Scientist: The target is a phage tail protein from Oscillospiraceae.

Target sequence: MEKVKSSKSAVLLNVGTAESPDYKRIGKGVTSLPISYNPKTTTETYVDEDNATTSVDSYEISSDIEQTAIKDDPIFDYVDGIRRGLKTGSDCETTAVLVDIYNMTISSGSGTGKGQKFNATVTVSDFELSGGEIAKIKYKIGFNGDPTEVTVNIANGAITVGTASETE

Starting binder: GKKKYKLTVMVDPLKGEDGEDYYLFTFYFFEGDINLAEYHIIAKTDKKALKKVVKLLKEEYGVDKDEIEVEVEDEENAKGFDFNVDNL

Computed backbone of the complex, before any changes:
């Protein structure tokens, strides 16, 4: 019997532009990376049945992240730029990829897997300075709408998102 | 500490096509408090992963292995690995 270790879905955040994406993995300085799916369900007991039926209608996917302020970390710099610039509207929007690391196919020290690319909103809520303590930034990633499937590749020390399949 | 540079590492278990265990090692490279680079390396062992990342660090930053201290970010998935640079 093979057990799945606590390997998690990786969240890759585009800290570049739509024309020149730059996906970075959220993880450095993060104590937990919950992905909340917030299912909406309907539960009914039909007249001719003794037991109730539950159905899943939709999901609202998000991740609430608390990250240590690490200068020159690309995720922190991106999120802190939103905070310091008081950015609004489309200036808080990017793309994000969810990928299940444990499902990747490995060949010759390279890996490939499927990821879900979402339009994403980065909402900064708090910047915490506790006298003498390491600063922390709190933000939410909203994974909007329906995803498109992308290829995630790991090779030559880098993790990249293949955009060719999504541009067709 | 006594080392000028630090690598921190996260480990994610993977499954190879051959049914064998592999791992994704995500290394974060620091000089002091400055995060200079991030590397994603697939290998079967910590020793092989370290060989790859140290080679990249030598090529890209001119850093030798004896200048590097390694620290594990997530102990749960790194059981059985010690990331011993001295054994490279």
């Amino acid at each position: 019997m093979e057990k799945v270790k606590s390997s998690k879905s990786a969240v890759l955040l585009n800290v570049g532009t739509a024309e020149s994406p730059d996906y970075k993995r959220i993880g450095k300085g993060v104590t937990s990376l919950p992905i909340s799916y917030n299912p909406k369900t309907t539960t009914e007991t039909y007249v001719d049945e003794d037991n109730a039926t539950t159905s899943v209608d939709s999901y609202e996917i998000s991740s609430d992240i608390e990250q240590t302020a690490i200068k020159d970390d690309p995720i922190f710099d991106y999120v802190d730029g939103i905070r310091r610039g008081l950015k609004t509207g489309s200036d808080c929007e990017t793309t994000a990829v969810l990928v299940d690391i444990y499902n990747m196919t490995i060949s010759s020290g390279s890996g490939t897997g499927k990821g879900q690319k979402f339009n994403a909103t980065v909402t900064v809520s708090d910047f915490e300075l506790s006298g003498g303590e390491i600063a922390k930034i709190k933000y939410k990633i909203g994974f909007n709408g329906d995803p498109t499937e992308v290829t995630v590749n790991i090779a030559n020390g880098a993790i990249t998102v293949g955009t060719a399949s999504e541009t067709e | 500490g006594k080392k000028k540079y630090k690598l921190t590492v996260m480990v994610d278990p993977l499954k190879g096509e051959d049914g064998e265990d592999y791992y994704l090692f995500t290394f974060y490279f620091f000089e002091g408090d400055i995060n200079l680079a991030e590397y994603h390396i697939i290998a079967k062992t910590d020793k092989k992963a370290l060989k790859k990342v140290v080679k990249l660090l030598k090529e890209e930053y001119g850093v030798d292995k004896d200048e590097i201290e390694v620290e594990v970010e997530d102990e749960e998935n790194a059981k059985g690995f010690d990331f011993n640079v001295d054994n490279l």

Colleague: All the structures and outcomes here are model predictions, and none has been checked by experiment.

Scientist: Is changing the binder's glutamate 73 to glutamine predicted to be tolerated without loss of affinity?

Colleague: Yes, with affinity about unchanged. This loop residue gives up a salt bridge to target Lys28, but hydrogen bonds to the backbone of target Gly27 and Val30 and touches Gly29, which may compensate. The starting design remains our reference, the best so far.

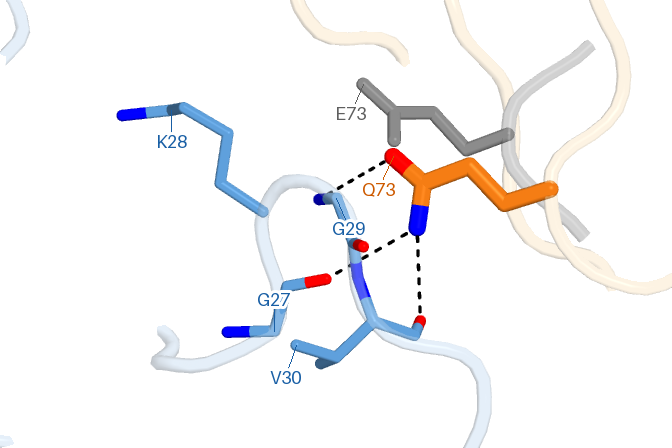
Glutamate 73 to glutamine near target Gly27, Lys28, Gly29 and Val30, with the old side chain gray, the new one orange and target residues blue. Only one of the repeated predictions is pictured each time, with dashes for its possible hydrogen bonds; only those that persist from model to model count as bonds in the text.

Scientist: Is the mutant with glutamate 17 to aspartate and tyrosine 28 to histidine modelled as tighter or looser than the reference?

Colleague: Neither, so the reference stays. In its loop, the shorter Asp17 loses contact with target Thr105 but keeps the backbone hydrogen bond to Ile106. On strand 2, His28 lies against target Lys28, as the tyrosine does.

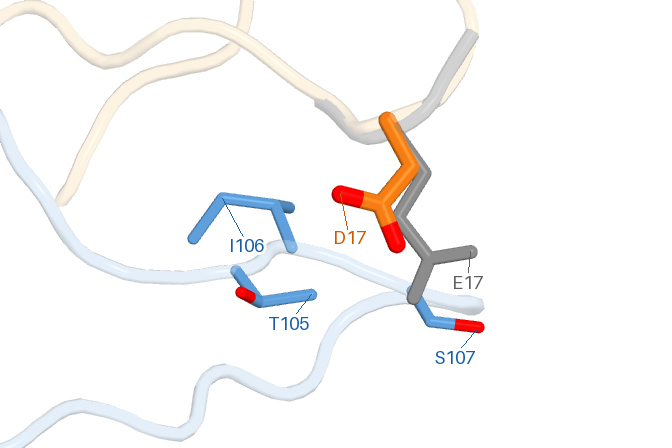
Glutamate 17 to aspartate, with target Thr105, Ile106 and Ser107.

Scientist: How would you classify the predicted effect of proline 13 to valine on binding?

Colleague: Essentially unchanged, and it is not kept. Both small nonpolar residues touch target Lys5 from strand 1, so the proline ring seems dispensable.

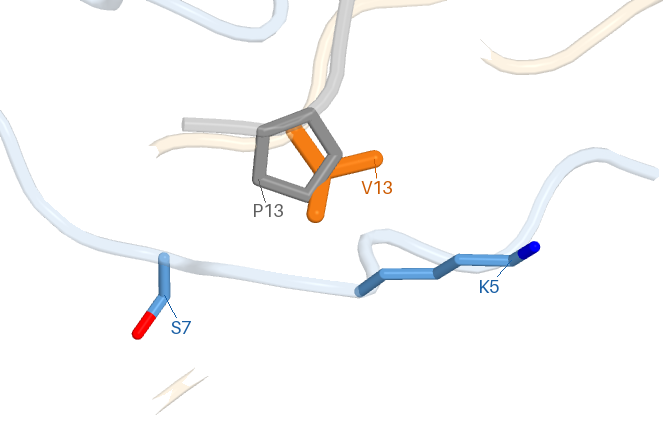
Proline 13 to valine, with target Lys5 and Ser7.

Scientist: Does predicted affinity hold up with glutamate 38 to glutamine and histidine 40 to phenylalanine?

Colleague: Yes, it even improves, and this becomes the reference. Both sit on strand 3. Where Glu38 only grazes the target, Gln38 rests on target Arg25 and hydrogen bonds to its backbone. Phe40 keeps the histidine's contacts with target Arg25, Ala158 and Ile159 and its backbone bond to Gly157. Binder Tyr28 also gains a bond to the Arg25 backbone. The amide's hydrogen donor and the more hydrophobic ring could each help, but I cannot separate them.

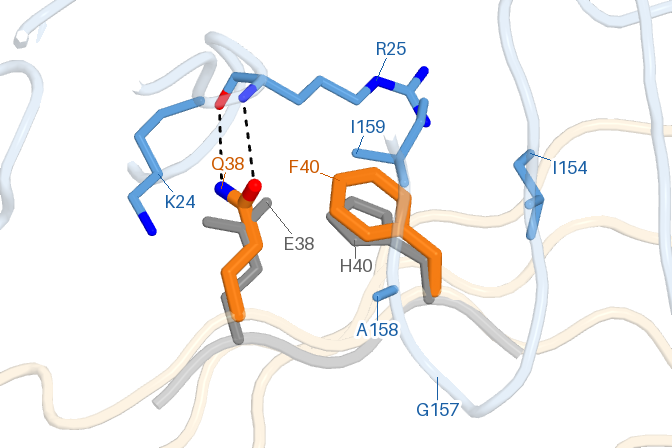
Histidine 40 to phenylalanine and glutamate 38 to glutamine, with target Lys24, Arg25, Ile154 and Gly157 to Ile159.

Scientist: Is leucine 56 to methionine expected to bind more tightly or more loosely?

Colleague: Neither, and the reference stands. From helix 1, methionine settles against target Asn156 and Gly157, which leucine hardly reaches, while binder Glu76 loses contact with target Lys5. The exchange brings no clear benefit.

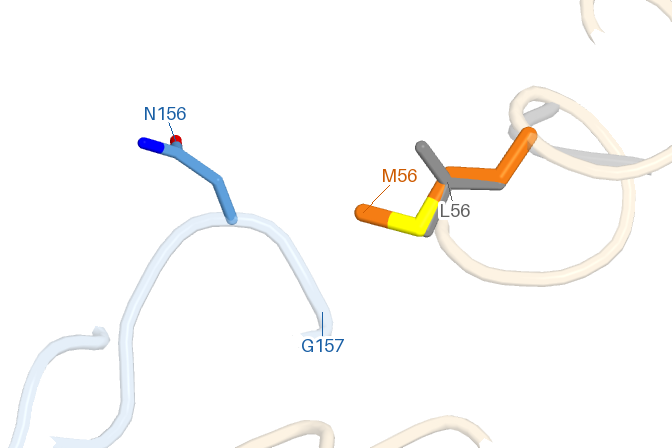
Leucine 56 to methionine, with target Asn156 and Gly157.

Scientist: With asparagine 35 to tyrosine, is computed binding increased, decreased or unchanged?

Colleague: Greatly increased, making this the new reference. On strand 3, Asn35 touches only target Asp73. Tyr35 spreads over Asp72, Asp73 and Pro74 and forms a backbone hydrogen bond with Lys71. Aromatic rings pair well with proline, and this one may seat the strand against the target loop. Elsewhere, binder Lys15 gains a backbone bond to target Tyr102, though binder Ile42 leaves Gly109 and Ser110.

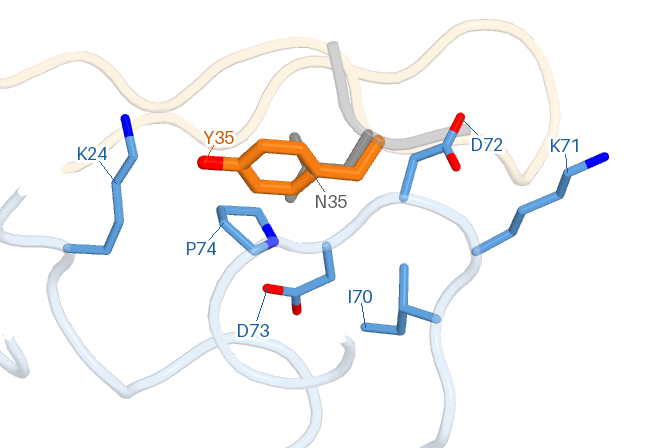
Asparagine 35 to tyrosine, with target Lys24 and Ile70 to Pro74.

Scientist: Is leucine 24 to methionine tolerated in the prediction?

Colleague: Yes, with affinity about level, so we keep the reference. Either side chain reaches from strand 2 to target Ile101 and Ile154, suggesting that this hydrophobic patch accepts some variation in shape.

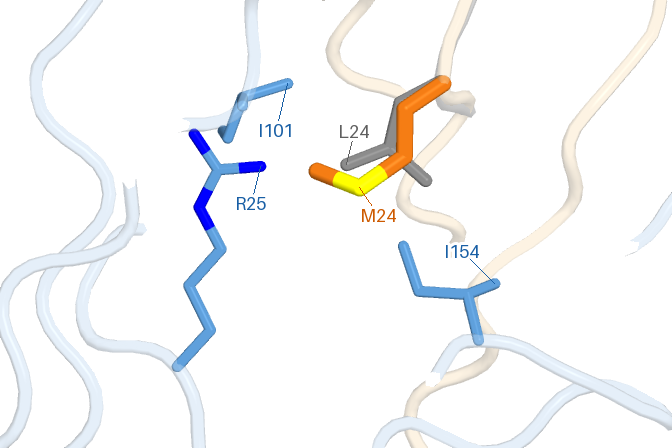
Leucine 24 to methionine, with target Arg25, Ile101 and Ile154.

Scientist: Would aspartate 33 to serine with glutamine 38 to isoleucine give a tighter or a looser predicted binder?

Colleague: Much looser, and both are dropped. Loop residue Asp33 only skims target Ile70 and Lys71, and serine makes no lasting contact. Isoleucine's side chain cannot hydrogen bond, and it loses Gln38's hold on target Lys24 and Arg25. The binder also shifts, breaking its Lys15 bond to target Tyr102. I suspect position 38, though neither substitution appears alone.

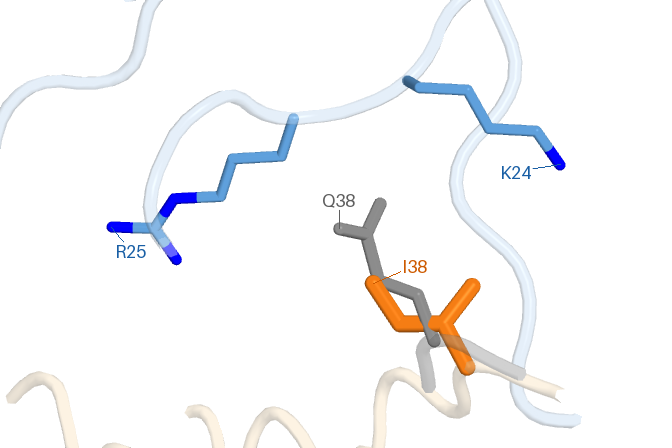
Glutamine 38 to isoleucine, with target Lys24 and Arg25.

Scientist: How do you classify modelled binding after tyrosine 28 to tryptophan?

Colleague: Increased, and this is now the reference. Tyrosine's hydrogen bond to the backbone of target Arg25 goes, as does binder Met10's contact with that arginine, but tryptophan covers target Gly27 as well as Lys28. Glycine leaves its backbone exposed, and a broad ring lying there plausibly outweighs those losses.

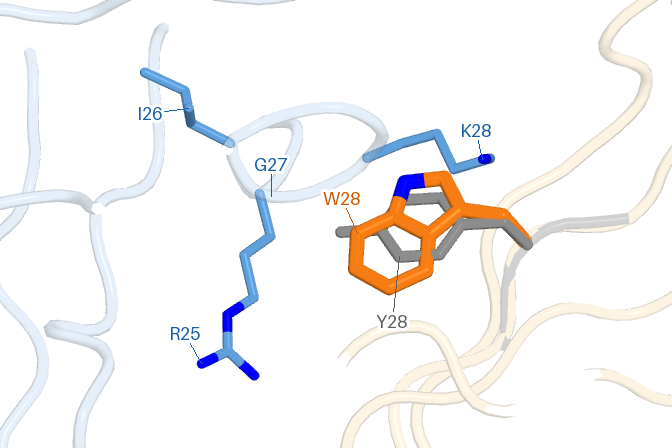
Tyrosine 28 to tryptophan, with target Arg25, Ile26, Gly27 and Lys28.

Scientist: Can the binder take tryptophan 28 back to tyrosine, plus phenylalanine 40 to glutamate, without losing predicted affinity?

Colleague: No, it falls sharply, so the reference stays. Tyr28 uncovers target Gly27. Glu40 adds hydrogen bonds to the backbone of target Ala158 and Ile159, but loses the ring's contacts with Arg25 and Ile154. The reversal undoes a known gain, and a charge in these largely nonpolar surroundings probably deepens the loss.

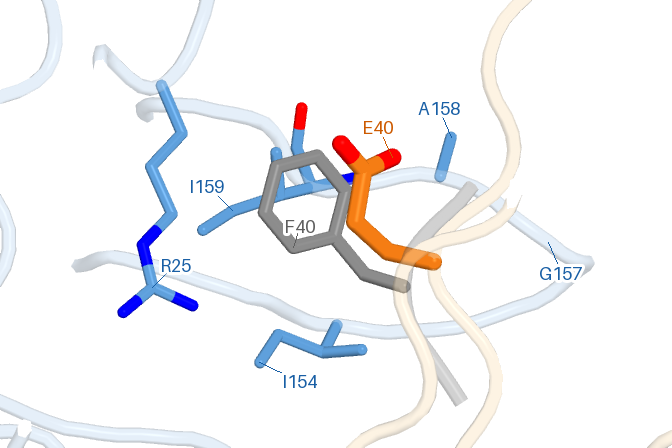
Phenylalanine 40 to glutamate, with target Arg25, Ile154 and Gly157 to Ile159.

Scientist: Is the lysine 52 to asparagine mutant computed to be tighter or looser?

Colleague: It roughly matches the reference and is set aside. Lys52, on helix 1, scarcely meets target Gly109, and asparagine has no stable contact, so little seems to be at stake.

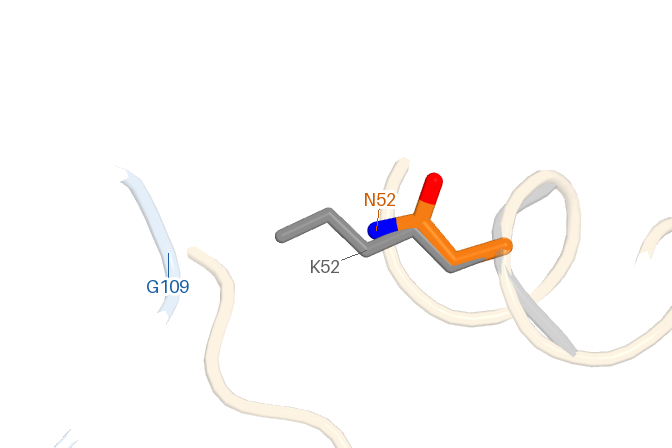
Lysine 52 to asparagine, with target Gly109.

Scientist: Does phenylalanine 30 to asparagine raise, lower or preserve predicted binding?

Colleague: It roughly preserves it, and we retain phenylalanine. The smaller strand 2 residue mostly withdraws from target Lys28. That lysine loses its salt bridge to binder Glu73 but gains a hydrogen bond from binder Thr8, so it may simply be changing partners.

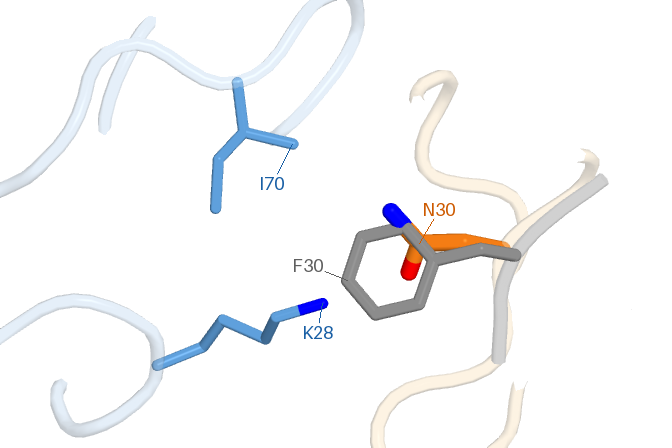
Phenylalanine 30 to asparagine, with target Lys28 and Ile70.

Scientist: Are isoleucine 34 to glutamate and leucine 56 to arginine expected to be tolerated together?

Colleague: No, affinity is lost, and neither is kept. On strand 3, Ile34 lies against target Lys71 and Asp72. Glutamate loses the lysine contact and puts a negative charge beside Asp72. Arg56 gains a hydrogen bond to the backbone of target Asn156, but binder Tyr39, Phe40 and Ile42 lose contacts. Charge repulsion is a likely cause, although the arginine may contribute.

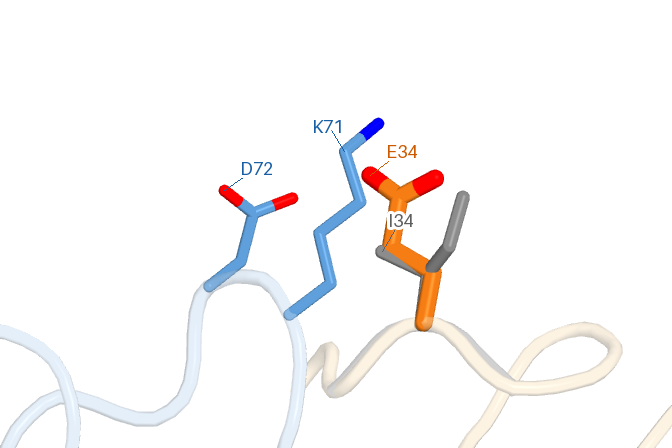
Isoleucine 34 to glutamate, with target Lys71 and Asp72.

Scientist: Do glutamate 17 to leucine and threonine 26 to tryptophan tighten or loosen binding in the model?

Colleague: They loosen it greatly, and the reference is unchanged. Leu17 firms up a faint contact with target Thr105. On strand 2, Trp26 touches target Arg25 and Gly27 but lacks threonine's hydrogen bond to the arginine. Binder Met10 and Trp28 both lose Gly27, so the bulky ring may be displacing its neighbors, though the pair leaves the cause uncertain.

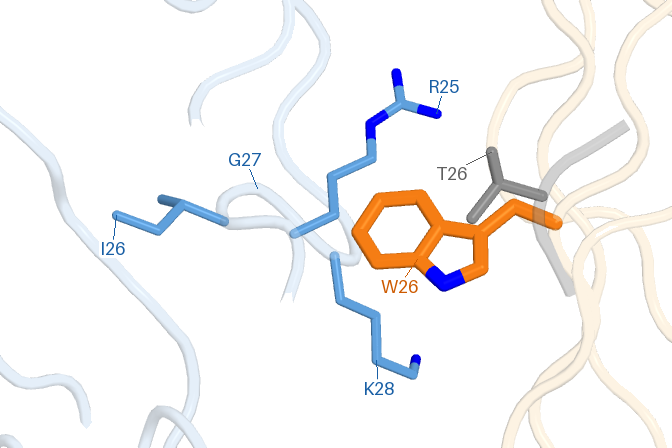
Threonine 26 to tryptophan, with target Arg25, Ile26, Gly27 and Lys28.

Scientist: What is the predicted effect on binding of aspartate 33 to phenylalanine with phenylalanine 40 to tryptophan?

Colleague: It decreases, so both are discarded. Phe33 stays as marginal to target Ile70 and Lys71 as the aspartate. Trp40 keeps every contact of the phenylalanine and adds target Leu12. The contacts do not explain this loss.

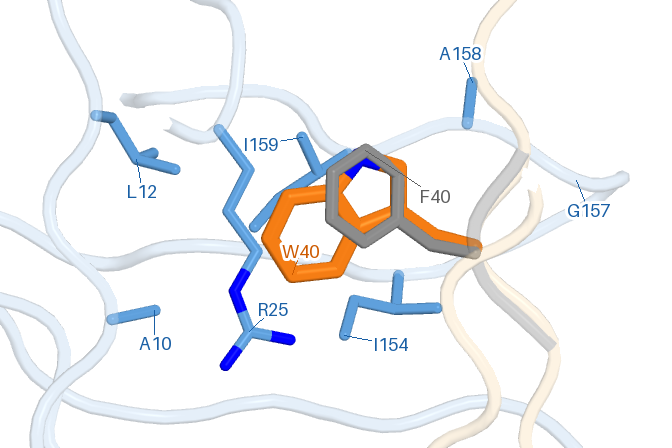
Phenylalanine 40 to tryptophan, with target Ala10, Leu12, Arg25, Ile154 and Gly157 to Ile159.

Scientist: Does tyrosine 22 to phenylalanine leave computed affinity intact?

Colleague: Yes, it is about the same, and the reference holds. Both rings rest on target Ile106 from a binder loop, so the hydroxyl appears to add little.

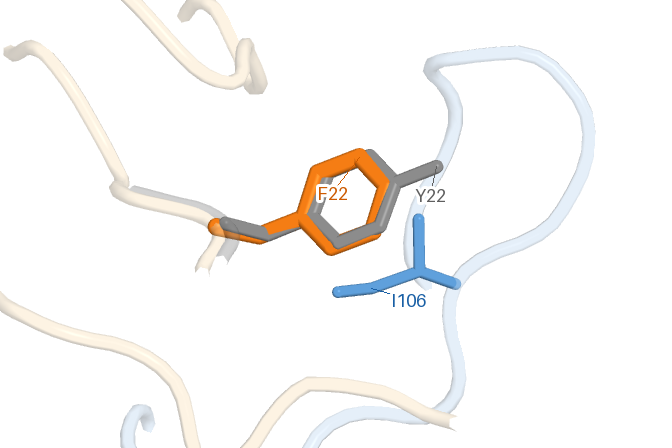
Tyrosine 22 to phenylalanine, with target Ile106.

Scientist: Is threonine 26 to methionine with glutamine 38 back to glutamate predicted tighter or looser?

Colleague: Far looser, and it is not adopted. Thr26 and Gln38 each hydrogen bond to target Arg25, whereas Met26 and Glu38 only brush it. Even the negative glutamate forms no salt bridge there. Binder Lys15 also loses its bond to target Tyr102. Releasing the arginine probably matters, but I cannot divide the effect between the substitutions.

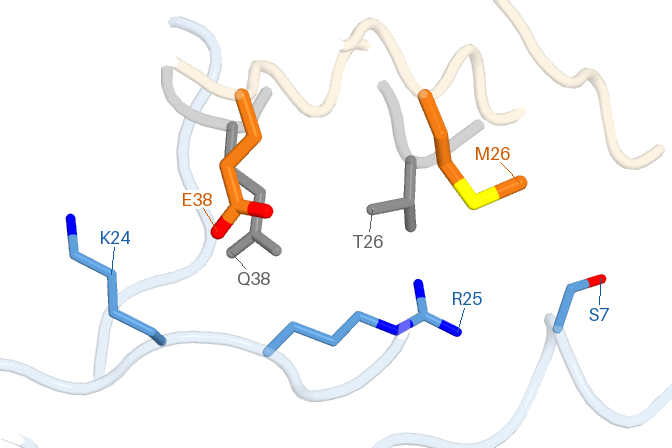
Glutamine 38 to glutamate and threonine 26 to methionine, with target Ser7, Lys24 and Arg25.

Scientist: Which design comes out best overall?

Colleague: The one combining tyrosine 28 to tryptophan, asparagine 35 to tyrosine, glutamate 38 to glutamine and histidine 40 to phenylalanine. It is predicted to bind far better than the start, with a confidently modelled interface.

Its sequence is: GKKKYKLTVMVDPLKGEDGEDYYLFTFWFFEGDIYLAQYFIIAKTDKKALKKVVKLLKEEYGVDKDEIEVEVEDEENAKGFDFNVDNL

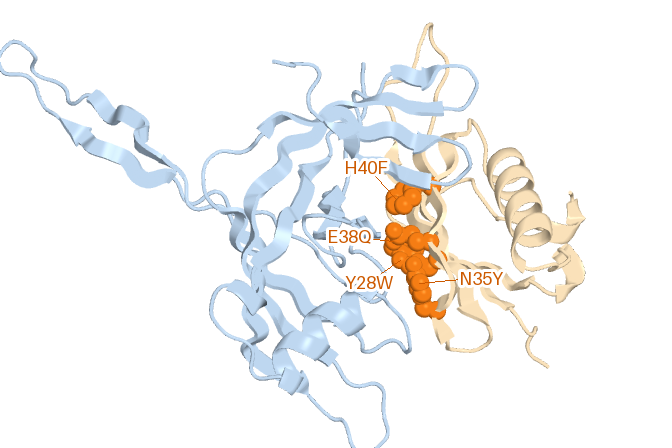
The whole final complex, with the target pale blue, the binder pale orange and side chains that differ from the start as orange spheres.

Scientist: So what does this target want from a binder?

Colleague: The predictions favor aromatic rings at particular binder positions: Tyr35 over the target's Asp72 to Pro74 and Trp28 over its Gly27 and Lys28, each supported by a single substitution. Phe40, beside target Ile154, Ala158 and Ile159, is supported only through paired changes.

They also favor polar partners around target Arg25, with binder Asp12 making a salt bridge and Thr26 and Gln38 making hydrogen bonds. Nonpolar side chains at binder Leu14, Tyr22, Leu24 and Ile42 cover the patch formed by target Ile101, Ile106 and Ile154. Backbone bonds from binder positions 15, 35 and 40 reach target Tyr102, Lys71 and Gly157. Binder positions 13, 30, 52 and 73 look more forgiving.

As for what to avoid, the evidence comes from double mutants, but the predictions disfavor giving up the hydrogen bonds at binder positions 26 and 38, placing an acid at 34 or 40, and enlarging 26 or 40 to tryptophan.